How can an antibody grip a patch where oily side chains lie among charged groups and exposed backbone? Covering the oily parts releases water, but any polar group covered along with them needs a new partner. That is the problem posed by this site on a bacterial DUF892 family protein, formed by helices and short loops.

Target sequence: MELQDHLHATLKGMMEAINTGATESLVAQIKKIDEIGEALGTEAPPMLRHYLEKRSYAKALDFLEGRDETAAPNC

Starting antibody Fv: VH: EVQLVQSGAEVKKPGASVKVSCKASGYTSSIPAFHWVRQAPGQGLEWIGGIIPQINMKFYRRKFQGRVTMTADTSTSTVYMELSSLRSEDTAVYYCARGDLTPHILDYWGQGTLVTVSS VL: DVQVTQSPSSLSASVGDRVTITCRSSESILYSKKRHYYSWYLHKPGKAPQLLIYEASNRASGVPDRFSGSGSGTDFTLTISSLQPEDFATYYCQQMEGMSMTFGQGTKVEIK

The predicted pose of the binder on its target:
Amino acid sequence: MELQDHLHATLKGMMEAINTGATESLVAQIKKIDEIGEALGTEAPPMLRHYLEKRSYAKALDFLEGRDETAAPNC
Amino acid sequence: EVQLVQSGAEVKKPGASVKVSCKASGYTSSIPAFHWVRQAPGQGLEWIGGIIPQINMKFYRRKFQGRVTMTADTSTSTVYMELSSLRSEDTAVYYCARGDLTPHILDYWGQGTLVTVSS
Amino acid sequence: DVQVTQSPSSLSASVGDRVTITCRSSESILYSKKRHYYSWYLHKPGKAPQLLIYEASNRASGVPDRFSGSGSGTDFTLTISSLQPEDFATYYCQQMEGMSMTFGQGTKVEIK
Repeated sequence: MELQDHLHATLKGMMEAINTGATESLVAQIKKIDEIGEALGTEAPPMLRHYLEKRSYAKALDFLEGRDETAAPNC
Repeated sequence: EVQLVQSGAEVKKPGASVKVSCKASGYTSSIPAFHWVRQAPGQGLEWIGGIIPQINMKFYRRKFQGRVTMTADTSTSTVYMELSSLRSEDTAVYYCARGDLTPHILDYWGQGTLVTVSS
Repeated sequence: DVQVTQSPSSLSASVGDRVTITCRSSESILYSKKRHYYSWYLHKPGKAPQLLIYEASNRASGVPDRFSGSGSGTDFTLTISSLQPEDFATYYCQQMEGMSMTFGQGTKVEIK
């Protein structure tokens, strides 16, 4: 499994846990996302790396799913 | 003891924006959620939206989407709500409230901020 | 969106009375072992709302025993077993679905 696909799956799992209130592992999920982001390093697309550094996880997920919110000039 | 202290009352004209702050102090959970709830005169409580600052995640009620922006400064433990394109019906007391993600409750509330929109 | 309706919208009562307030959600509900979180809040003019009951039946810290919550599915009830002078206020039920919150329209409990 590519690191970016692993990141995508982990982000989806975190969002679902938040939506269902099953948030006991949220700290561990955030730690895992940070670890994958570090492993991707400069191989990650610049905007994805920016989102992970800022912990903008909803935007990171939108990026990975091809929802082009950056078509507007603002980030 | 957790305390939420909000910024002072504001008077605005229609079409303007208002930004209300809410500073948290005391012990908090590792990943708190903050919510904004308002009460217009003679009306009930209305949820506007919320933010989970540590993951920069925001949830807005559809009615307010496009007019509300919620931000946080974790270094000062402060959350903000900005409401733009104000109308007279936005006159209300605006509350911030803190909840944990489990069990999804609003157990700490700020003192409220009166925002008056008048010409 | 889920709508939440309280009844009655107001009531008059005396100190010592038993008071019952009902909250009903517009949807029949999740059957996948998820549950809607229902909470009850007390609100007095000039003060912030106060959490009374969470997850339908748990009293929040410092809330007196006279307050109890019950219910399941779409119907939830707040009961005050013996009304005290400080209990004259407006009561709101609140349902959470995901991160979205919906408040009932409120029930004003007034002195008779």

HC and LC mark the binder's heavy and light chains, each numbered sequentially rather than by an antibody convention. All structures here are computed, and all outcomes are judged from those modelled interfaces rather than measured.

What happens with HC I55T, which puts a smaller, polar side chain in CDR-H2?

Result: Predicted affinity falls. HC Ile55 rests against target Ile30 and Tyr57, whereas the threonine variant cannot be placed reliably on the target. Threonine probably covers this hydrophobic pair less well.

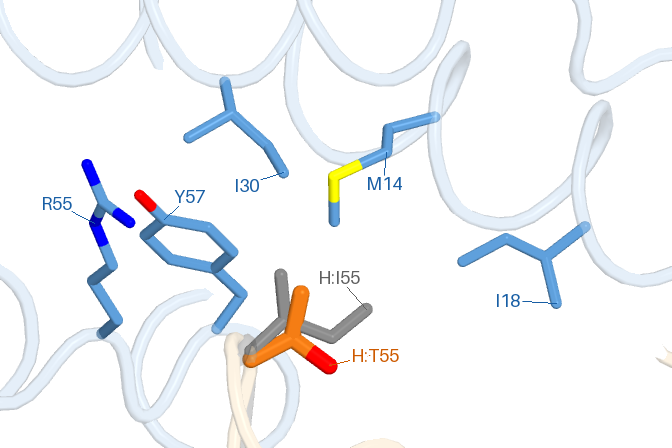
HC I55T laid onto the earlier pose near target Ile30 and Tyr57, with the old side chain gray, the new one orange and target residues blue. Dashes in these pictures mark polar contacts in a single prediction; the text goes by what most predictions agree on, which may be fewer bonds.

How does LC G98F, adding an aromatic ring to CDR-L3, compare with the start?

Result: It is predicted to diminish binding. LC Gly98 only grazes target Asn19, and with phenylalanine the model finds no dependable binding arrangement. The ring may be hard to accommodate here.

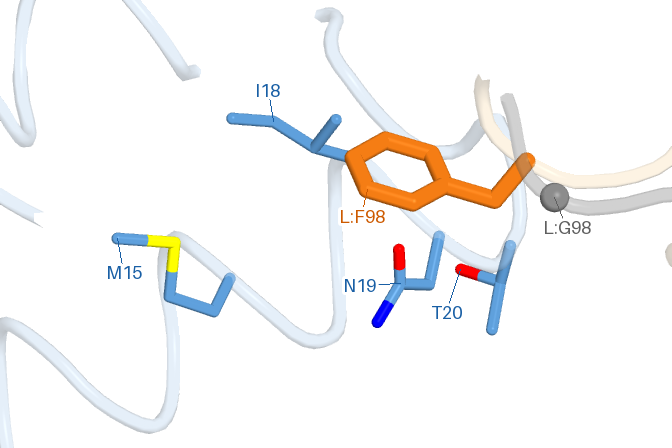
LC G98F laid onto the earlier pose, with target Met15, Ile18, Asn19 and Thr20.

And leucine at the same position, LC G98L?

Result: This replacement is predicted to be harmless, with no clear gain. Leucine settles against target Asn19, so a side chain can fit, but hydrocarbon against a polar amide probably earns little. The starting design remains the best design so far.

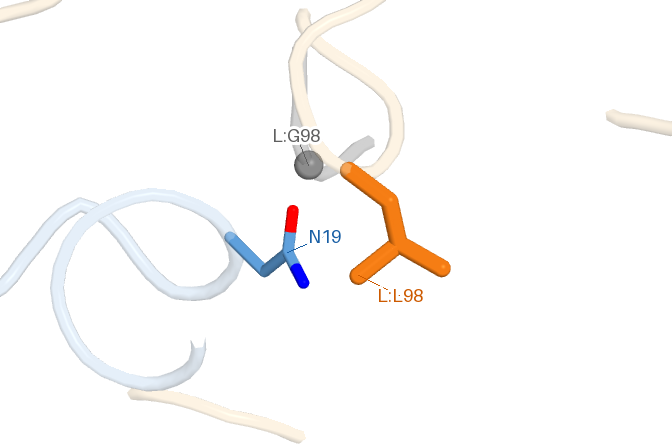
LC G98L beside target Asn19.

What about HC M57I + LC G98L, pairing that leucine with a branched residue in CDR-H2?

Result: The variant is a poorer predicted binder. HC Met57 originally lies against target Met15 and Ile18, with LC Gly98 just reaching Asn19; the variant's placement is too uncertain to assign contacts. Since the leucine alone is neutral, suspicion falls on the isoleucine or the combination.

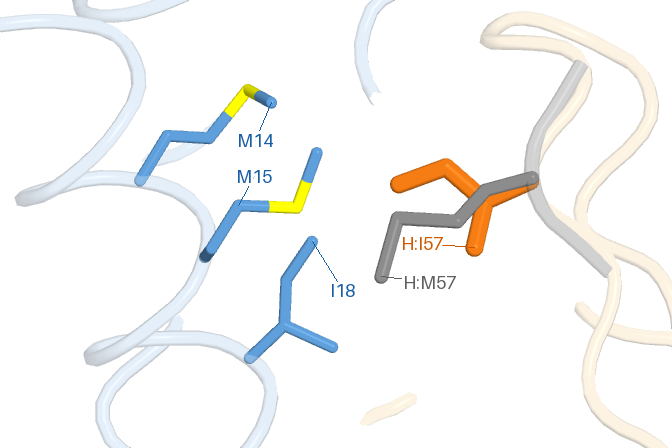
HC M57I laid onto the earlier pose, with target Met14, Met15 and Ile18.

What does LC Y31N do, exchanging a ring for a small amide in CDR-L1?

Result: Predicted affinity rises sharply. Neither residue keeps a steady hold on the target, but nearby LC Arg35 gains a backbone-to-backbone hydrogen bond with target Thr20 and packing against Ala22. The effect seems indirect, perhaps letting the loop seat itself better. This variant becomes the best design so far.

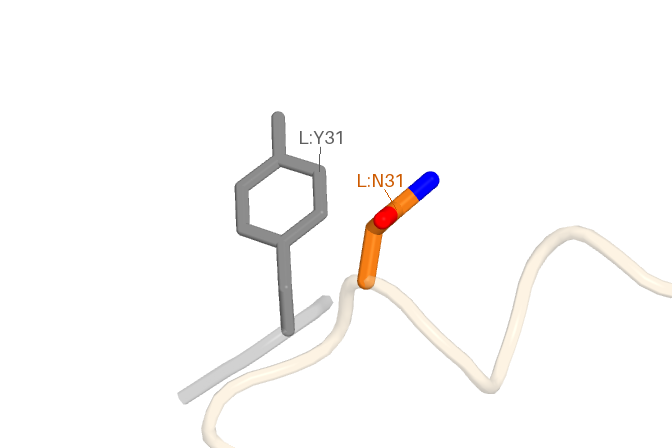
LC Y31N, with no target residue close enough to be drawn.

On that background, how does HC T102E, an acid in CDR-H3, fare?

Result: It is predicted to bind far more weakly. HC Thr102 lightly brushes target Thr23 and Glu24, while glutamate brings its negative charge close to that of Glu24. The binder shifts, and LC Arg35 loses its contacts with target Thr20 and Ala22 and its salt bridge to Glu24. Repulsion is the likely trigger.

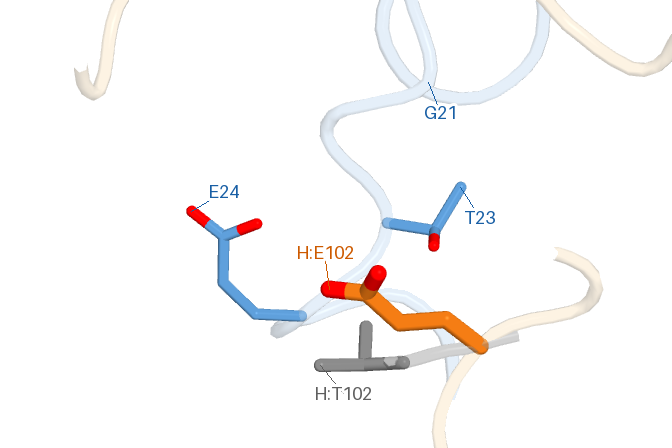
HC T102E with target Gly21, Thr23 and Glu24.

What follows from HC Q54F, trading an amide for a ring in CDR-H2?

Result: The replacement is predicted to boost binding. Glutamine scarcely reaches target Arg55, but phenylalanine lies against both Arg55 and Ile30, and LC Arg35 adds contact with target Gly21. A flat ring plausibly suits a spot between an aliphatic side chain and arginine's long stalk and planar tip. HC Phe54 is carried forward.

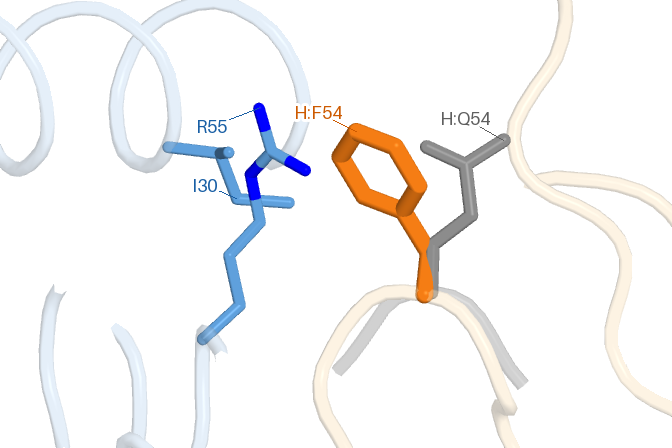
HC Q54F with target Ile30 and Arg55.

What if HC F54K+N56D places two charges in this loop?

Result: Predicted affinity falls steeply. Beforehand, HC Phe54 covers target Ile30 and Arg55, and HC Asn56 hydrogen-bonds to the backbone of target Lys54. Afterward, no trustworthy complex emerges. Losing the ring and putting lysine near arginine could both hurt, though the two replacements cannot be judged separately.

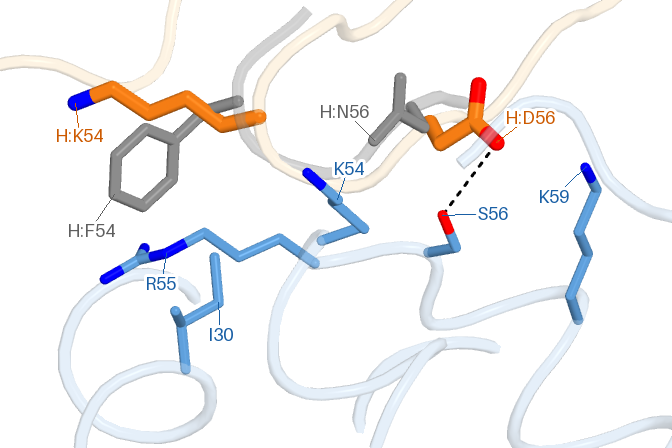
HC F54K+N56D with target Ile30, Lys54, Arg55 and Ser56.

How does HC M57I behave alone in the best design so far?

Result: It is predicted to be harmful. Methionine spans target Met15 and Ile18, while isoleucine keeps only Met15. HC Phe59 also leaves target Ile18, and HC Asn56 loses its bond to the target backbone. Methionine's longer, unbranched chain appears to supply reach without disturbing its neighbours.

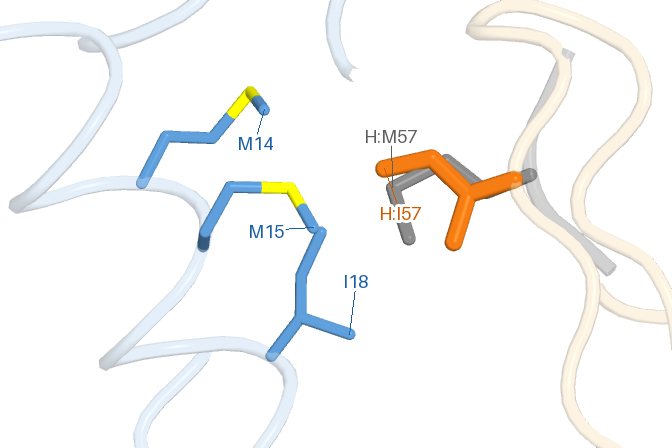
HC M57I with target Met14, Met15 and Ile18.

Where does HC F54D lead, setting an acid near target Arg55?

Result: The variant is a much poorer predicted binder. The ring's packing against target Ile30 and Arg55 dwindles to a glancing touch on Arg55, with no salt bridge. A new contact between LC Tyr37 and target Gly21 evidently does not compensate. A nearby opposite charge does not guarantee an ion pair.

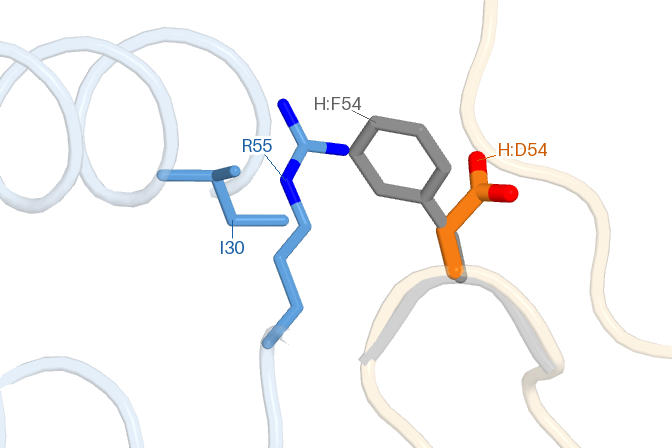
HC F54D with target Ile30 and Arg55.

What comes of HC N56H + LC M96R, changing CDR-H2 and CDR-L3 together?

Result: This variant is predicted to bind more tightly. Histidine preserves asparagine's hydrogen bond to the backbone of target Lys54 and adds packing against Ser56. LC Met96 has no lasting target contact, whereas arginine donates a hydrogen bond to the backbone of target Gly21. HC His104 and LC Met99 also gain contact with target Thr23, although LC Lys34 loses its packing against Thr20 and LC Arg35 its salt bridge to Glu24. Either replacement or both may account for the gain, and both enter the best design so far.

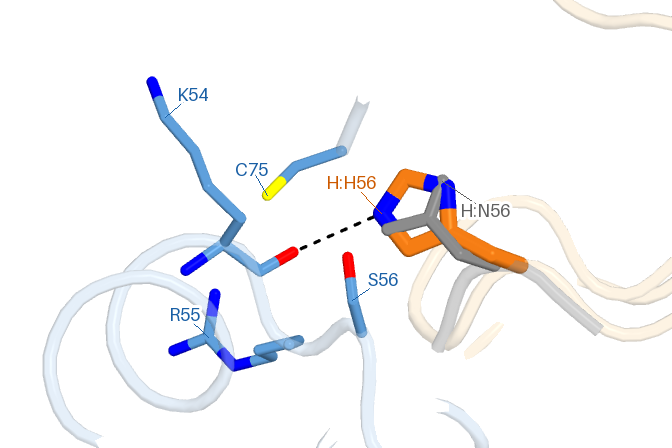
HC N56H with target Lys54, Arg55 and Ser56.

How does CDR-H3 respond to HC L101N+T102H?

Result: The pair is predicted to diminish binding greatly. HC Leu101 covers target Leu26 and Val27 while its backbone hydrogen-bonds to Thr23, and HC Thr102 leans on target Glu24. Neither new residue holds a stable contact, the binder moves, and LC Met99 parts from target Thr23. Losing a hydrophobic anchor is a plausible cause, but the histidine may contribute.

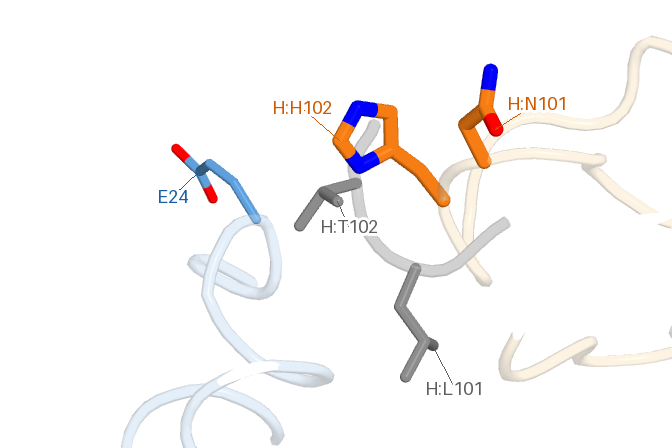
HC L101N+T102H near target Glu24, with the old binder laid onto the new pose.

What does tyrosine do in CDR-L3, as LC G98Y?

Result: It is predicted to be very harmful. Glycine skims target Asn19, Thr20 and Gly21; tyrosine presses against Met15 and Asn19 and bonds to Asn19 through its backbone. The binder shifts, giving HC Thr102 hydrogen bonds to target Gly21 and Thr23 and moving HC Ile31 from target Ile30 to Leu26. HC Phe59 loses target Ile18, and HC Leu101 loses its bond to Thr23. As with phenylalanine, a ring here seems to upset the wider fit.

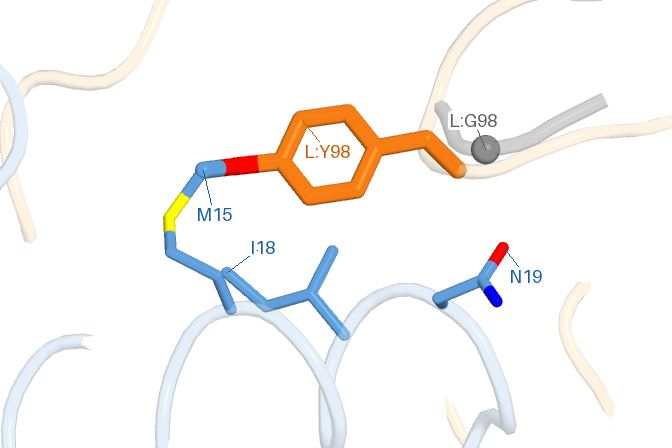
LC G98Y with target Met15, Ile18 and Asn19, the old binder laid onto the new pose.

What is the effect of HC I55L, which moves a side-chain branch by one carbon?

Result: Predicted affinity falls a long way. Both isomers touch target Ile30 and Tyr57, so the local contacts do not explain it. Elsewhere, HC Ile31 gains target Leu26, and HC Thr102 trades packing against Glu24 for hydrogen bonds to Thr23. HC Leu101 loses target Val27, and LC Arg96 loses its bond to Gly21. Taken with the threonine variant, this suggests that isoleucine's exact shape matters.

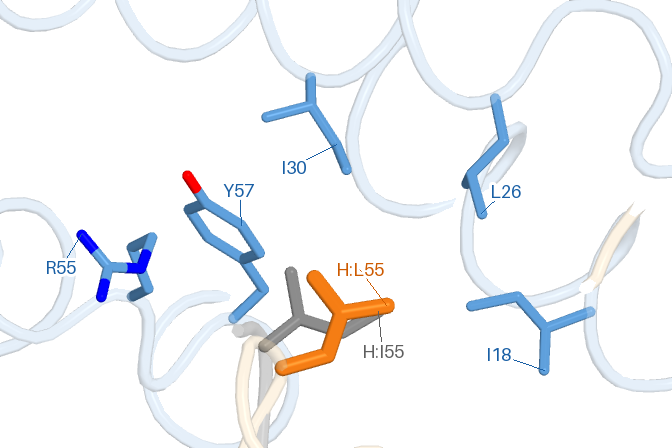
HC I55L with target Ile18, Leu26, Ile30 and Tyr57.

How does HC F54L, hydrophobic but not aromatic, compare?

Result: It is predicted to bind more weakly. Leucine retains the ring's contact with target Arg55 but gives up Ile30, probably because it is too small to bridge them.

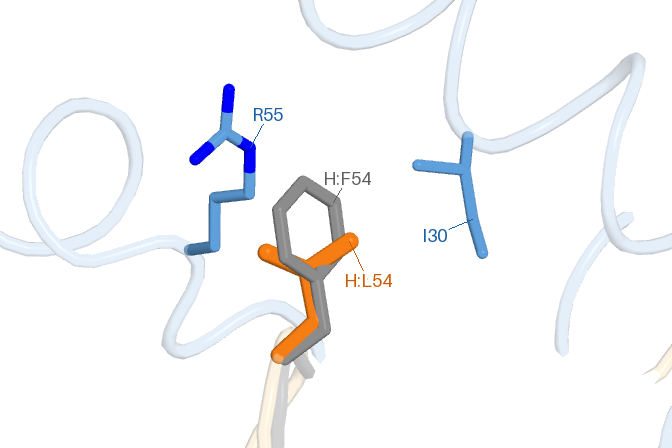
HC F54L with target Ile30 and Arg55.

And HC F54E, an acid with a longer reach than aspartate?

Result: This is a far poorer predicted binder. The ring that covers target Ile30 and Arg55 is gone, and no reliable placement is found. Both acids suggest that this position rewards broad nonpolar contact over complementary charge.

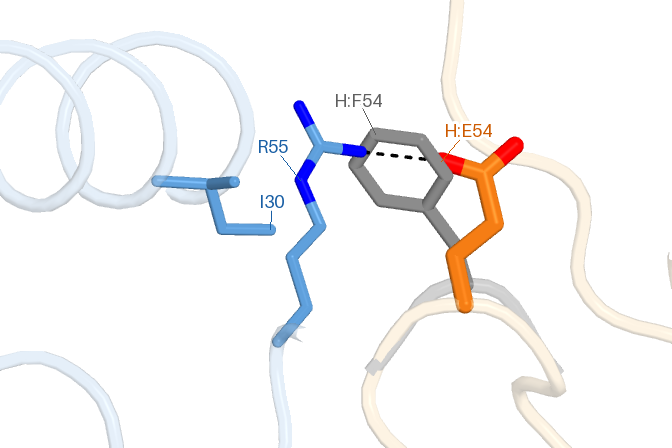
HC F54E laid onto the earlier pose, with target Ile30 and Arg55.

The best design overall carries HC Q54F+N56H and LC Y31N+M96R. Its interface is modelled with confidence, and it is predicted to bind far more tightly than the start.

Final sequence: VH: EVQLVQSGAEVKKPGASVKVSCKASGYTSSIPAFHWVRQAPGQGLEWIGGIIPFIHMKFYRRKFQGRVTMTADTSTSTVYMELSSLRSEDTAVYYCARGDLTPHILDYWGQGTLVTVSS VL: DVQVTQSPSSLSASVGDRVTITCRSSESILNSKKRHYYSWYLHKPGKAPQLLIYEASNRASGVPDRFSGSGSGTDFTLTISSLQPEDFATYYCQQREGMSMTFGQGTKVEIK

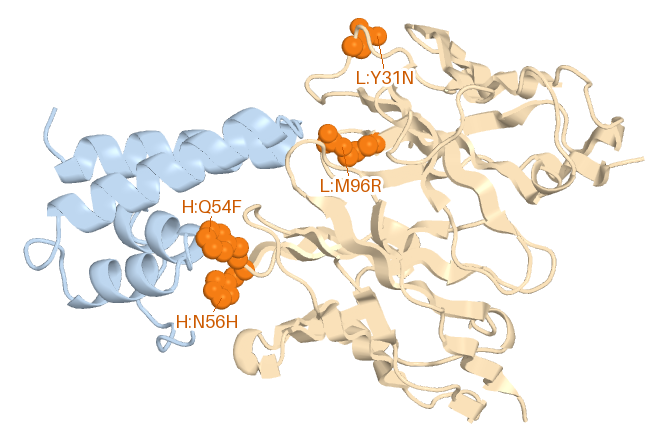
The whole final complex, with the target pale blue, the binder pale orange and side chains that differ from the start as orange spheres.

What, then, does this target want? The predictions favor carefully shaped hydrophobic side chains on the heavy chain: an aromatic HC Phe54 across target Ile30 and Arg55, HC Ile55 against Ile30 and Tyr57, flexible HC Met57 with HC Phe59 over Ile18, and HC Leu101 over Leu26 and Val27. Around these, they favor hydrogen bonds to the target backbone, from HC His56 to Lys54 and from LC Lys34, Arg35 and Arg96 to Asn19, Thr20 and Gly21, respectively. A small polar residue at LC position 31 appears to help indirectly.

They disfavor charge or a smaller side chain at HC position 54, even conservative replacements at HC positions 55 and 57, an acid at HC position 102 beside target Glu24, and aromatic rings at LC position 98.